The starting design was a nanobody (VHH) set against a largely helical face of a DUF4878 domain-containing protein from an unclassified Prevotella.

Target: MSIIGCQESEETKIKDCIMSFGKAFFNYNMKETLGLCTPESKKHIAYLSSIITEDDLSILKSNPEEAQIEIKNIQMSSGDTSCITTIEIDNWLSIYSIDNPGKFINRRTLTLKLVKRNGKWLVDFRKEDLPQNEKSNPD

Starting nanobody: EVQLVESGGGLVQAGGSLRLFCAASGFTGGSLWDAWLRQAPGKRREWVALITSDGDTLYADSVKDRFTISRDNAKNTVSLQMNSLKPEDTAIYFCARYQDPNSLLWGQGTQVTVSS

Backbone model:
């Protein structure tokens, strides 16, 4: 879907936000992640950060490949002040609760909401966006 | 050197209250967020509460409305007020601080024992 573009710069800003958020969030760079989210998202990012352990970080360091993100589509709202994006993530260490070993997940599709605030696109990260125990990975 | 030291633990009767403190030293700035976690014997750690740099808080359902996390930036401390304590709250309580996005620091923990 193409952005109604009075200019390509708006589409570029949205894609840059999605890619920057995805690279930060799925690779657990939480300070950078916060800078790409709405203020309302902060507590949820803080929660996720609070369950990441040194063991999880060691697993991440031992893997030379970072999580990779690909934008699959962007659906703009009427009025062009928000959008929903679908992204595909590869090589993501999924951490959903403390002291559970993270597992690398390949080729996961997720949906994120972005909103425009004061000329800047931000991810509106909600409780529903937190990693969950995957259905195909029972204990 | 950077340190987090928990204090305020002890033995308390069910229904009682206790206040934990986490003192931070060696940090050159404020935190992004601070959290409390706990671990009962033989169990995995359990996330309890957090407070962000903006003062937003979040609580585990098991402690909501009984526990209150707060921060004193002047003293560089975080506290956890625990009311209406239950035997299930018995655990070692740890504070954690996130100042650098990839820097997770833990304290040594303080024991809370709630007798019935």
């Amino acid at each position: 879907m193409s952005i109604i573009g009075c200019q390509e710069s708006e589409e570029t800003k949205i894609k840059d936000c999605i890619m920057s958020f995805g690279k930060a969030f799925f690779n657990y760079n939480m300070k950078e992640t916060l800078g790409l989210c709405t203020p309302e998202s902060k507590k949820h990012i803080a929660y996720l950060s609070s369950i990441i352990t040194e063991d999880d970080l060691s697993i991440l360091k031992s893997n030379p490949e970072e999580a990779q993100i690909e934008i699959k589509n962007i659906q703009m709202s009427s009025g062009d002040t928000s959008c929903i994006t679908t992204i595909e993530i590869d090589n993501w260490l999924s951490i959903y609760s403390i002291d559970n070993p993270g597992k690398f997940i390949n080729r996961r599709t997720l949906t994120l909401k972005l909103v425009k605030r004061n000329g800047k696109w931000l991810v509106d990260f909600r409780k529903e966006d937190l990693p969950q125990n995957e259905k195909s990975n029972p204990d | 050197e950077v340190q987090l030291v928990e204090s305020g633990g002890g033995l308390v009767q069910a229904g009682g209250s206790l206040r934990l403190f986490c003192a931070a030293s060696g940090f050159t700035g404020g935190s992004l967020w601070d959290a409390w976690l706990r671990q009962a014997p033989g169990k995995r750690r359990e996330w309890v509460a957090l407070i962000t740099s903006d003062g937003d808080t979040l609580y585990a359902d098991s402690v909501k409305d009984r526990f209150t996390i707060s921060r004193d930036n002047a003293k560089n401390t975080v506290s956890l007020q625990m009311n209406s304590l239950k035997p299930e709250d018995t655990a070692i309580y740890f504070c954690a601080r996130y100042q650098d996005p990839n820097s997770l620091l833990w304290g040594q923990g303080t024991q809370v024992t709630v007798s019935s």

All structures and outcomes here were predicted by computer from a scored interface model, not measured. Numbering runs sequentially along each chain, without an antibody scheme, and mutations always refer to the binder.

The binder's W33, W47, L50 and Y98 gathered around the target helix spanning A46 to I51. In CDR2, T52 and D54 met target K42, and L58 lay against target Y47. Binder L32 and P101 touched target K31, while framework residues L37, R44 and R45 rested on the target's I98–D99 loop.

## Mutant 1

T52I, in CDR2, ranked worse than the start. Threonine had touched target K42 and K43, whereas isoleucine touched K42 and A46. Losing K43 may have outweighed the new nonpolar contact.

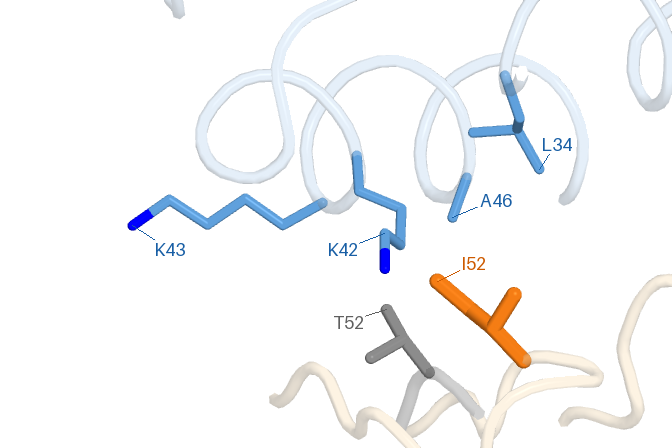
T52I beside target K42, K43 and A46, with the old side chain gray, the new one orange and target residues blue. Only one of the repeated predictions is pictured each time, with dashes for its possible hydrogen bonds; some don't hold up in repeat predictions, and the text doesn't count them.

## Mutant 2

L58N was strongly disfavored by the calculation. This CDR2 leucine had rested on target Y47, and with asparagine the nanobody could not be placed reliably. A polar amide may be a poor substitute for leucine's shape and nonpolar surface.

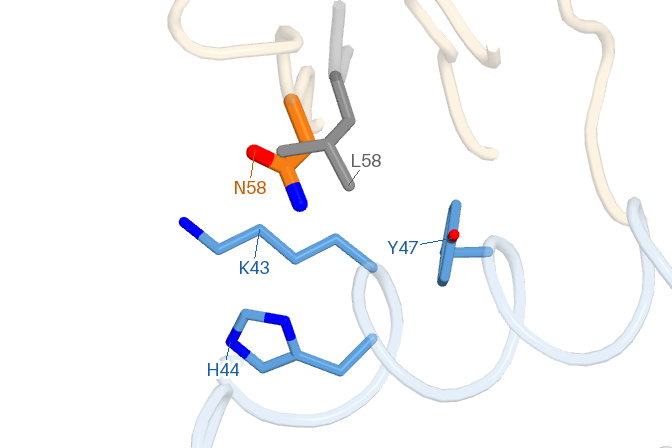
L58N near target K43, H44 and Y47.

## Mutant 3

D100E ranked better and became the running best. The CDR3 aspartate had no stable partner, but glutamate formed a salt bridge with target K31, probably because its extra methylene supplied the reach. Binder W33 traded target L34 for S50, and binder L50 and L58 left target Y47.

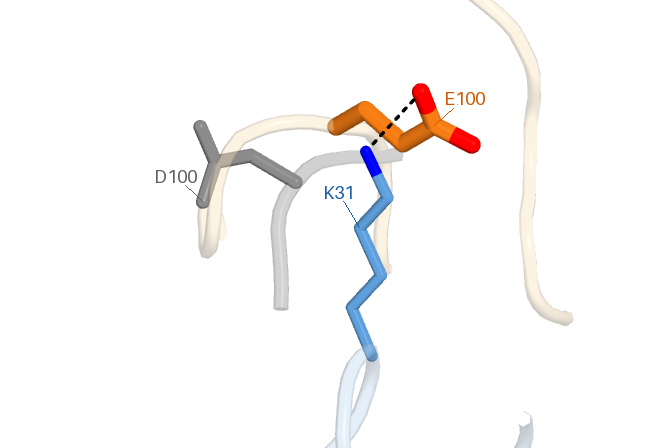
D100E with target K31.

## Mutant 4

L32Q/D56Y/L58I was far inferior by the score. In the running best, L32 of CDR1 covered target K31 and L34, while binder D56 and L58 met target K43. The mutant had no dependable pose, so added polarity in CDR1 and altered shapes in CDR2 both remained suspects.

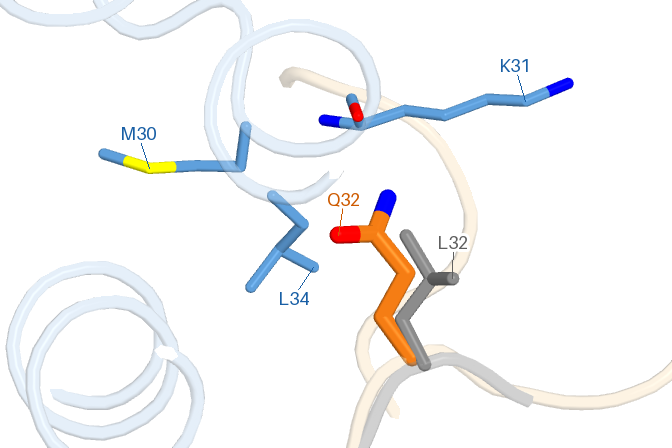
L32Q laid onto the earlier pose, near target M30, K31 and L34.

## Mutant 5

L32Y/D56T/L58R/E100N was expected to hurt badly, and its placement was uncertain. It removed the acids beside target K31 and K43, put arginine near K43 and enlarged binder position 32. A poorer charge match with those lysines was one plausible cause.

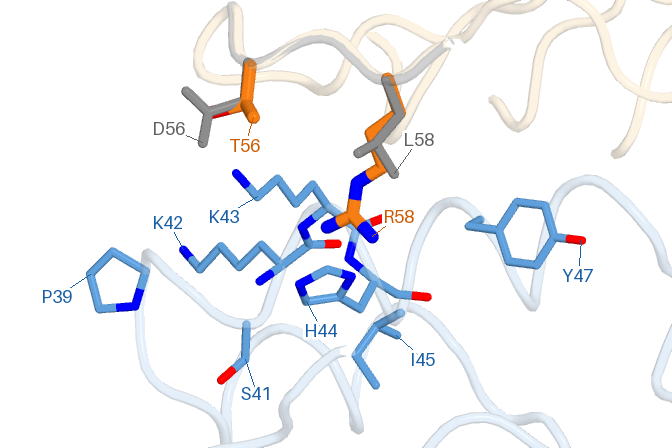
L58R and D56T laid onto the earlier pose, near target K42, K43, H44 and Y47.

## Mutant 6

G30S/T52I/Y98R/Q99D ranked far worse. Binder position 52 switched from target K43 to K42, and R98 hydrogen-bonded to target S49, which the tyrosine had only grazed. The other two positions stayed off the interface. The new hydrogen bond evidently did not offset the combination's costs.

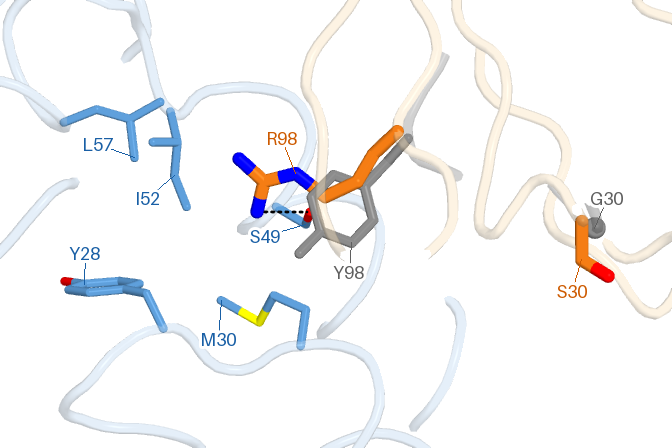
Y98R and G30S, with target Y28, M30, S49 and I52.

## Mutant 7

The calculation heavily disfavored L50Y/D54E/T57V/Y98R, which had no settled orientation. Binder L50 had sat against target A46, while the other three touched the target lightly or not at all. Tyrosine may have crowded the helix, though it was not tried alone.

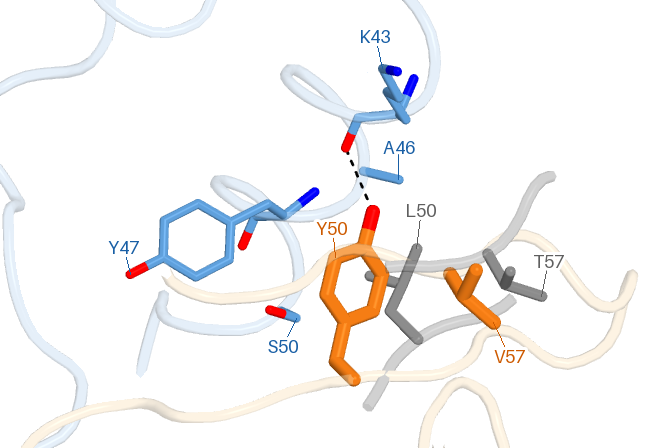
L50Y and T57V near target K43, A46, Y47 and S50.

## Mutant 8

W33M/L50I/Y98A was much inferior by the score and gave no trustworthy complex. In CDR1, W33 had spanned target A46, S49 and S50 and hydrogen-bonded to S49. Removing two aromatic side chains while reshaping binder position 50 probably hollowed out the center of the interface.

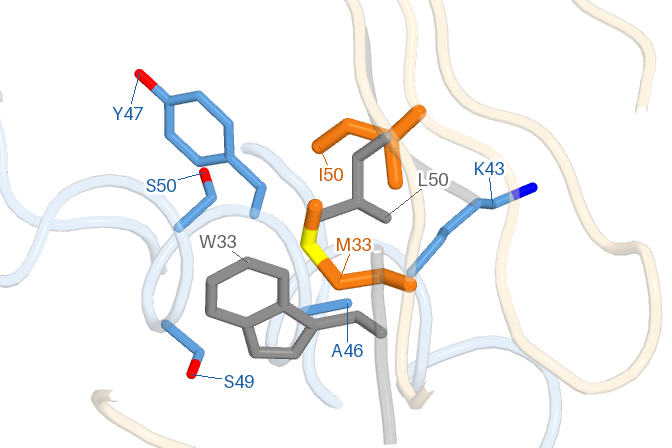
W33M and L50I beside target A46, Y47, S49 and S50.

## Mutant 9

T52Y ranked far below the running best. Threonine had lain against target K43, and with tyrosine no clear binding mode emerged. The long phenolic side chain may have been hard to accommodate there.

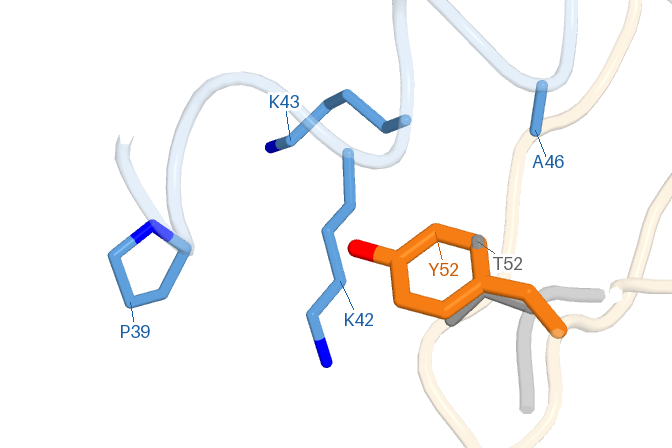
T52Y among target P39, K42, K43 and A46.

## Mutant 10

D54E/L58E/E100S was expected to hurt greatly and could not be positioned with confidence. Binder D54 had only brushed target K42, so likelier causes were giving up the salt bridge to target K31 and replacing the leucine against target K43.

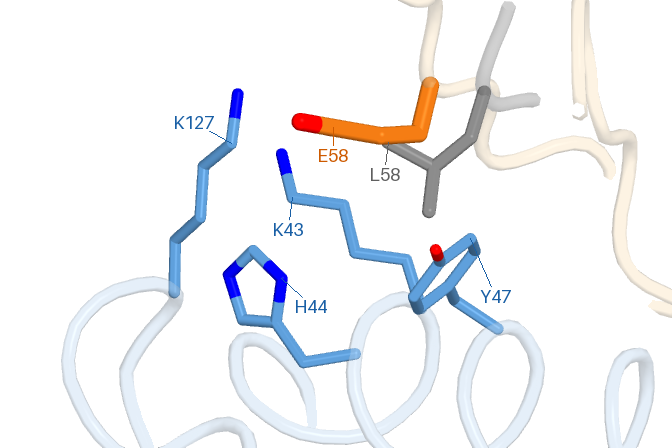
L58E with target K43, H44, Y47 and K127.

## Mutant 11

G30D/S31A/S103K was sharply disfavored by the calculation. None of these CDR1 and CDR3 positions held a steady contact before or after. Elsewhere, binder R45 lost its salt bridge and other contacts with target D99, binder R44 gained a hydrogen bond to that residue's backbone, and binder L58 regained target Y47. These shifts did not clearly explain the result.

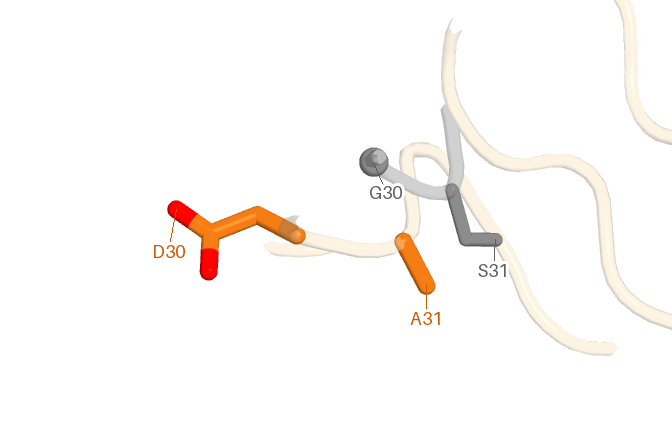
G30D and S31A, with no target residue close enough to draw.

## Mutant 12

By the score, L32E/T52Q/L58E/Y98L was far inferior, and its pose was unresolved. Two binder leucines, lying on target K31, L34 and K43, became acids. Lysine has a nonpolar stem as well as a charged tip, so leucine may suit these sites better, although the other two mutations could have contributed.

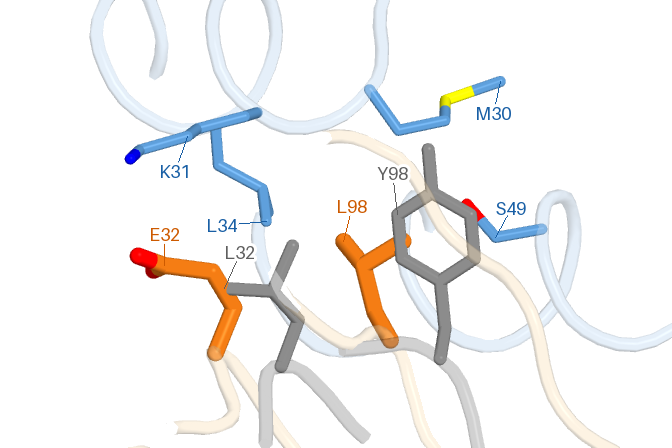
Y98L and L32E near target M30, K31, L34 and S49.

## Mutant 13

L50I alone ranked far worse. Leucine had fitted against target A46, and its isomer left no reliable pose. Because isoleucine is similarly nonpolar but branches closer to the backbone, shape appeared to matter at this CDR2 position.

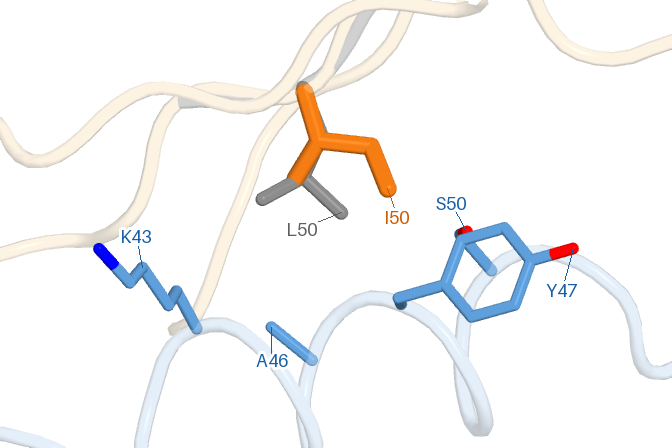
L50I laid onto the earlier pose, beside target A46, Y47 and S50.

## Mutant 14

T52I/P101G/N102D was favored by the calculation and joined D100E in the running best. This time isoleucine touched both target K42 and K43, presumably along their stems. Neither new CDR3 residue held a steady contact, but binder L50 recovered target Y47 and binder W106 reached target E54. Binder R45 let go of target D99, so that pairing seemed dispensable.

T52I had ranked worse on the starting design, which suggested that context mattered. Glycine may have let CDR3 settle differently, but no single mutation could be credited.

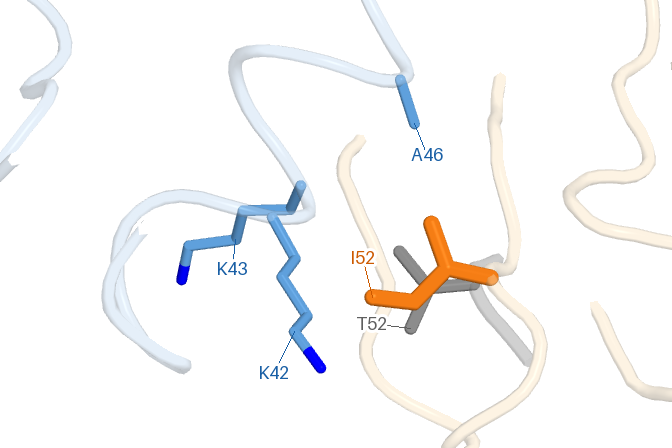
T52I against target K42, K43 and A46.

## Mutant 15

S53A/Y98W/Q99D/S103R was superior by the score, and all four mutations were carried forward. Where binder Y98 had touched only target M30, tryptophan reached target Y28, M30, S49 and I52. The other three positions had no lasting contacts. Binder D102 now lay against target N29 and hydrogen-bonded to the backbone of target M30 and K31. The broader ring and the anchored loop plausibly both helped, though neither was isolated.

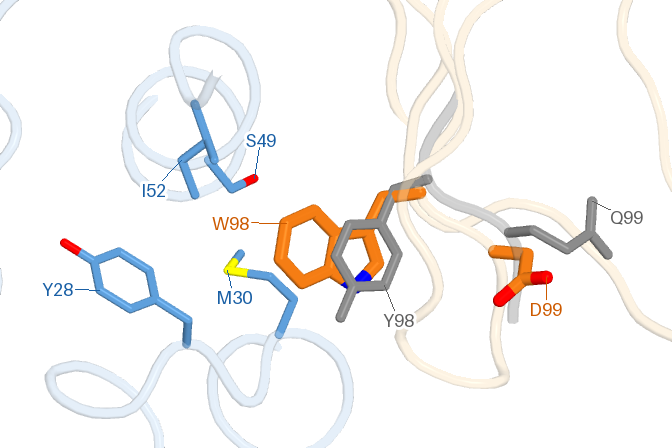
Y98W and Q99D, with target Y28, M30, S49 and I52.

## Mutant 16

I52F/Y59F/D102P was expected to hurt severely. Binder F52 added target A46, but F59 lost a faint contact with the target's C-terminus, and proline could not make aspartate's hydrogen bonds to the target backbone. The pose shifted: binder D54 gained a salt bridge to target K42, while binder W33 lost its hydrogen bond to target S49. Either the added bulk or the missing anchor could have driven the move.

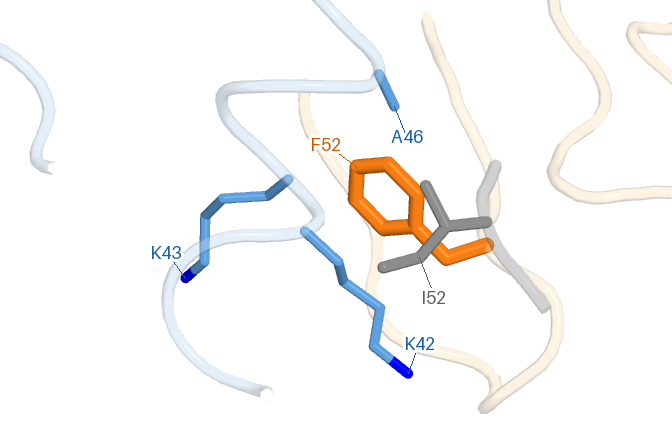
I52F beside target K42, K43 and A46.

## Mutant 17

L58T/W98M/D102Y ranked far worse. Binder L58 had touched target K43, P138 and D139, whereas threonine only skimmed K43. Methionine kept little of tryptophan's coverage, and Y102 leaned on target M30 and K31 without the backbone hydrogen bonds. Binder L32 also lost its contacts, so the decline probably reflected loosening at several sites.

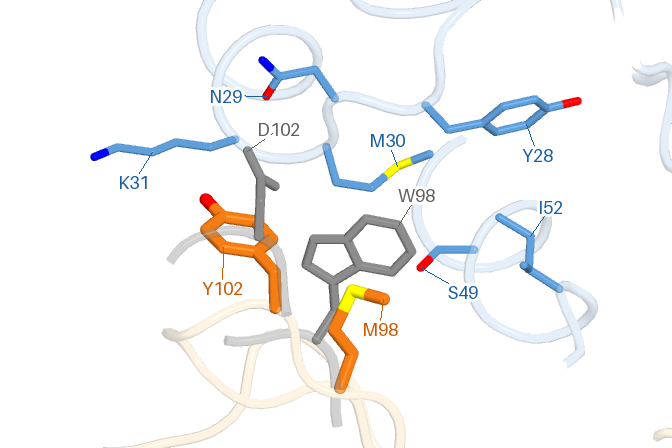
D102Y and W98M near target Y28, N29, M30, K31 and S49.

## The resulting design

The best design overall was mutant 15, carrying T52I/S53A/Y98W/Q99D/D100E/P101G/N102D/S103R. It ranked far better than the start, and its interface was predicted with confidence.

Final nanobody: EVQLVESGGGLVQAGGSLRLFCAASGFTGGSLWDAWLRQAPGKRREWVALIIADGDTLYADSVKDRFTISRDNAKNTVSLQMNSLKPEDTAIYFCARWDEGDRLLWGQGTQVTVSS

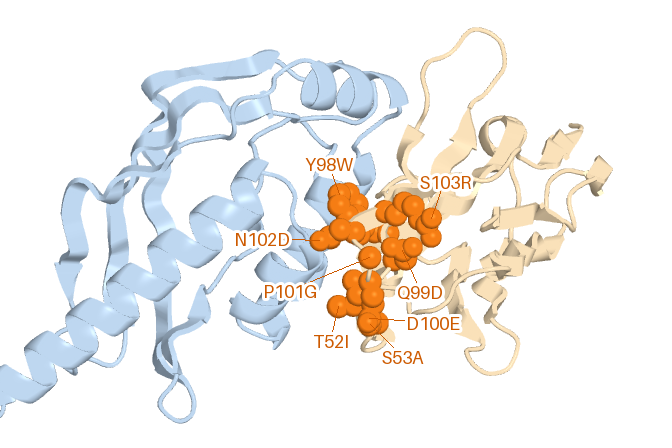
The whole final complex, with the target pale blue, the binder pale orange and side chains that differ from the start as orange spheres.

## What the predictions favored

The predictions favored large aromatics around the target's A46–I52 stretch. Binder W33 and W47 combined packing with hydrogen bonds to target S49 and S50 respectively, and binder W98 extended the cover to target Y28 and M30. Around them, the preferred design kept leucines at binder positions 32, 50 and 58, with an isoleucine at 52 that reached both target K42 and K43.

Acids in CDR3 appeared useful where they could reach a partner. Binder E100 helped when it paired with target K31, although that contact was absent from the final interface, where binder D102 held the nearby target backbone. The framework also took part, with L37 on target I98, W106 on target T53, E54 and L57, and salt bridges from R45 to target E54 and from K64 to target D139.

The clearest things to avoid were L50I, L58N and T52Y, each strongly disfavored alone. Combined mutants also argued, less directly, against shrinking the central aromatics, replacing binder D102, or swapping packed leucines for acids merely because a target lysine lay nearby.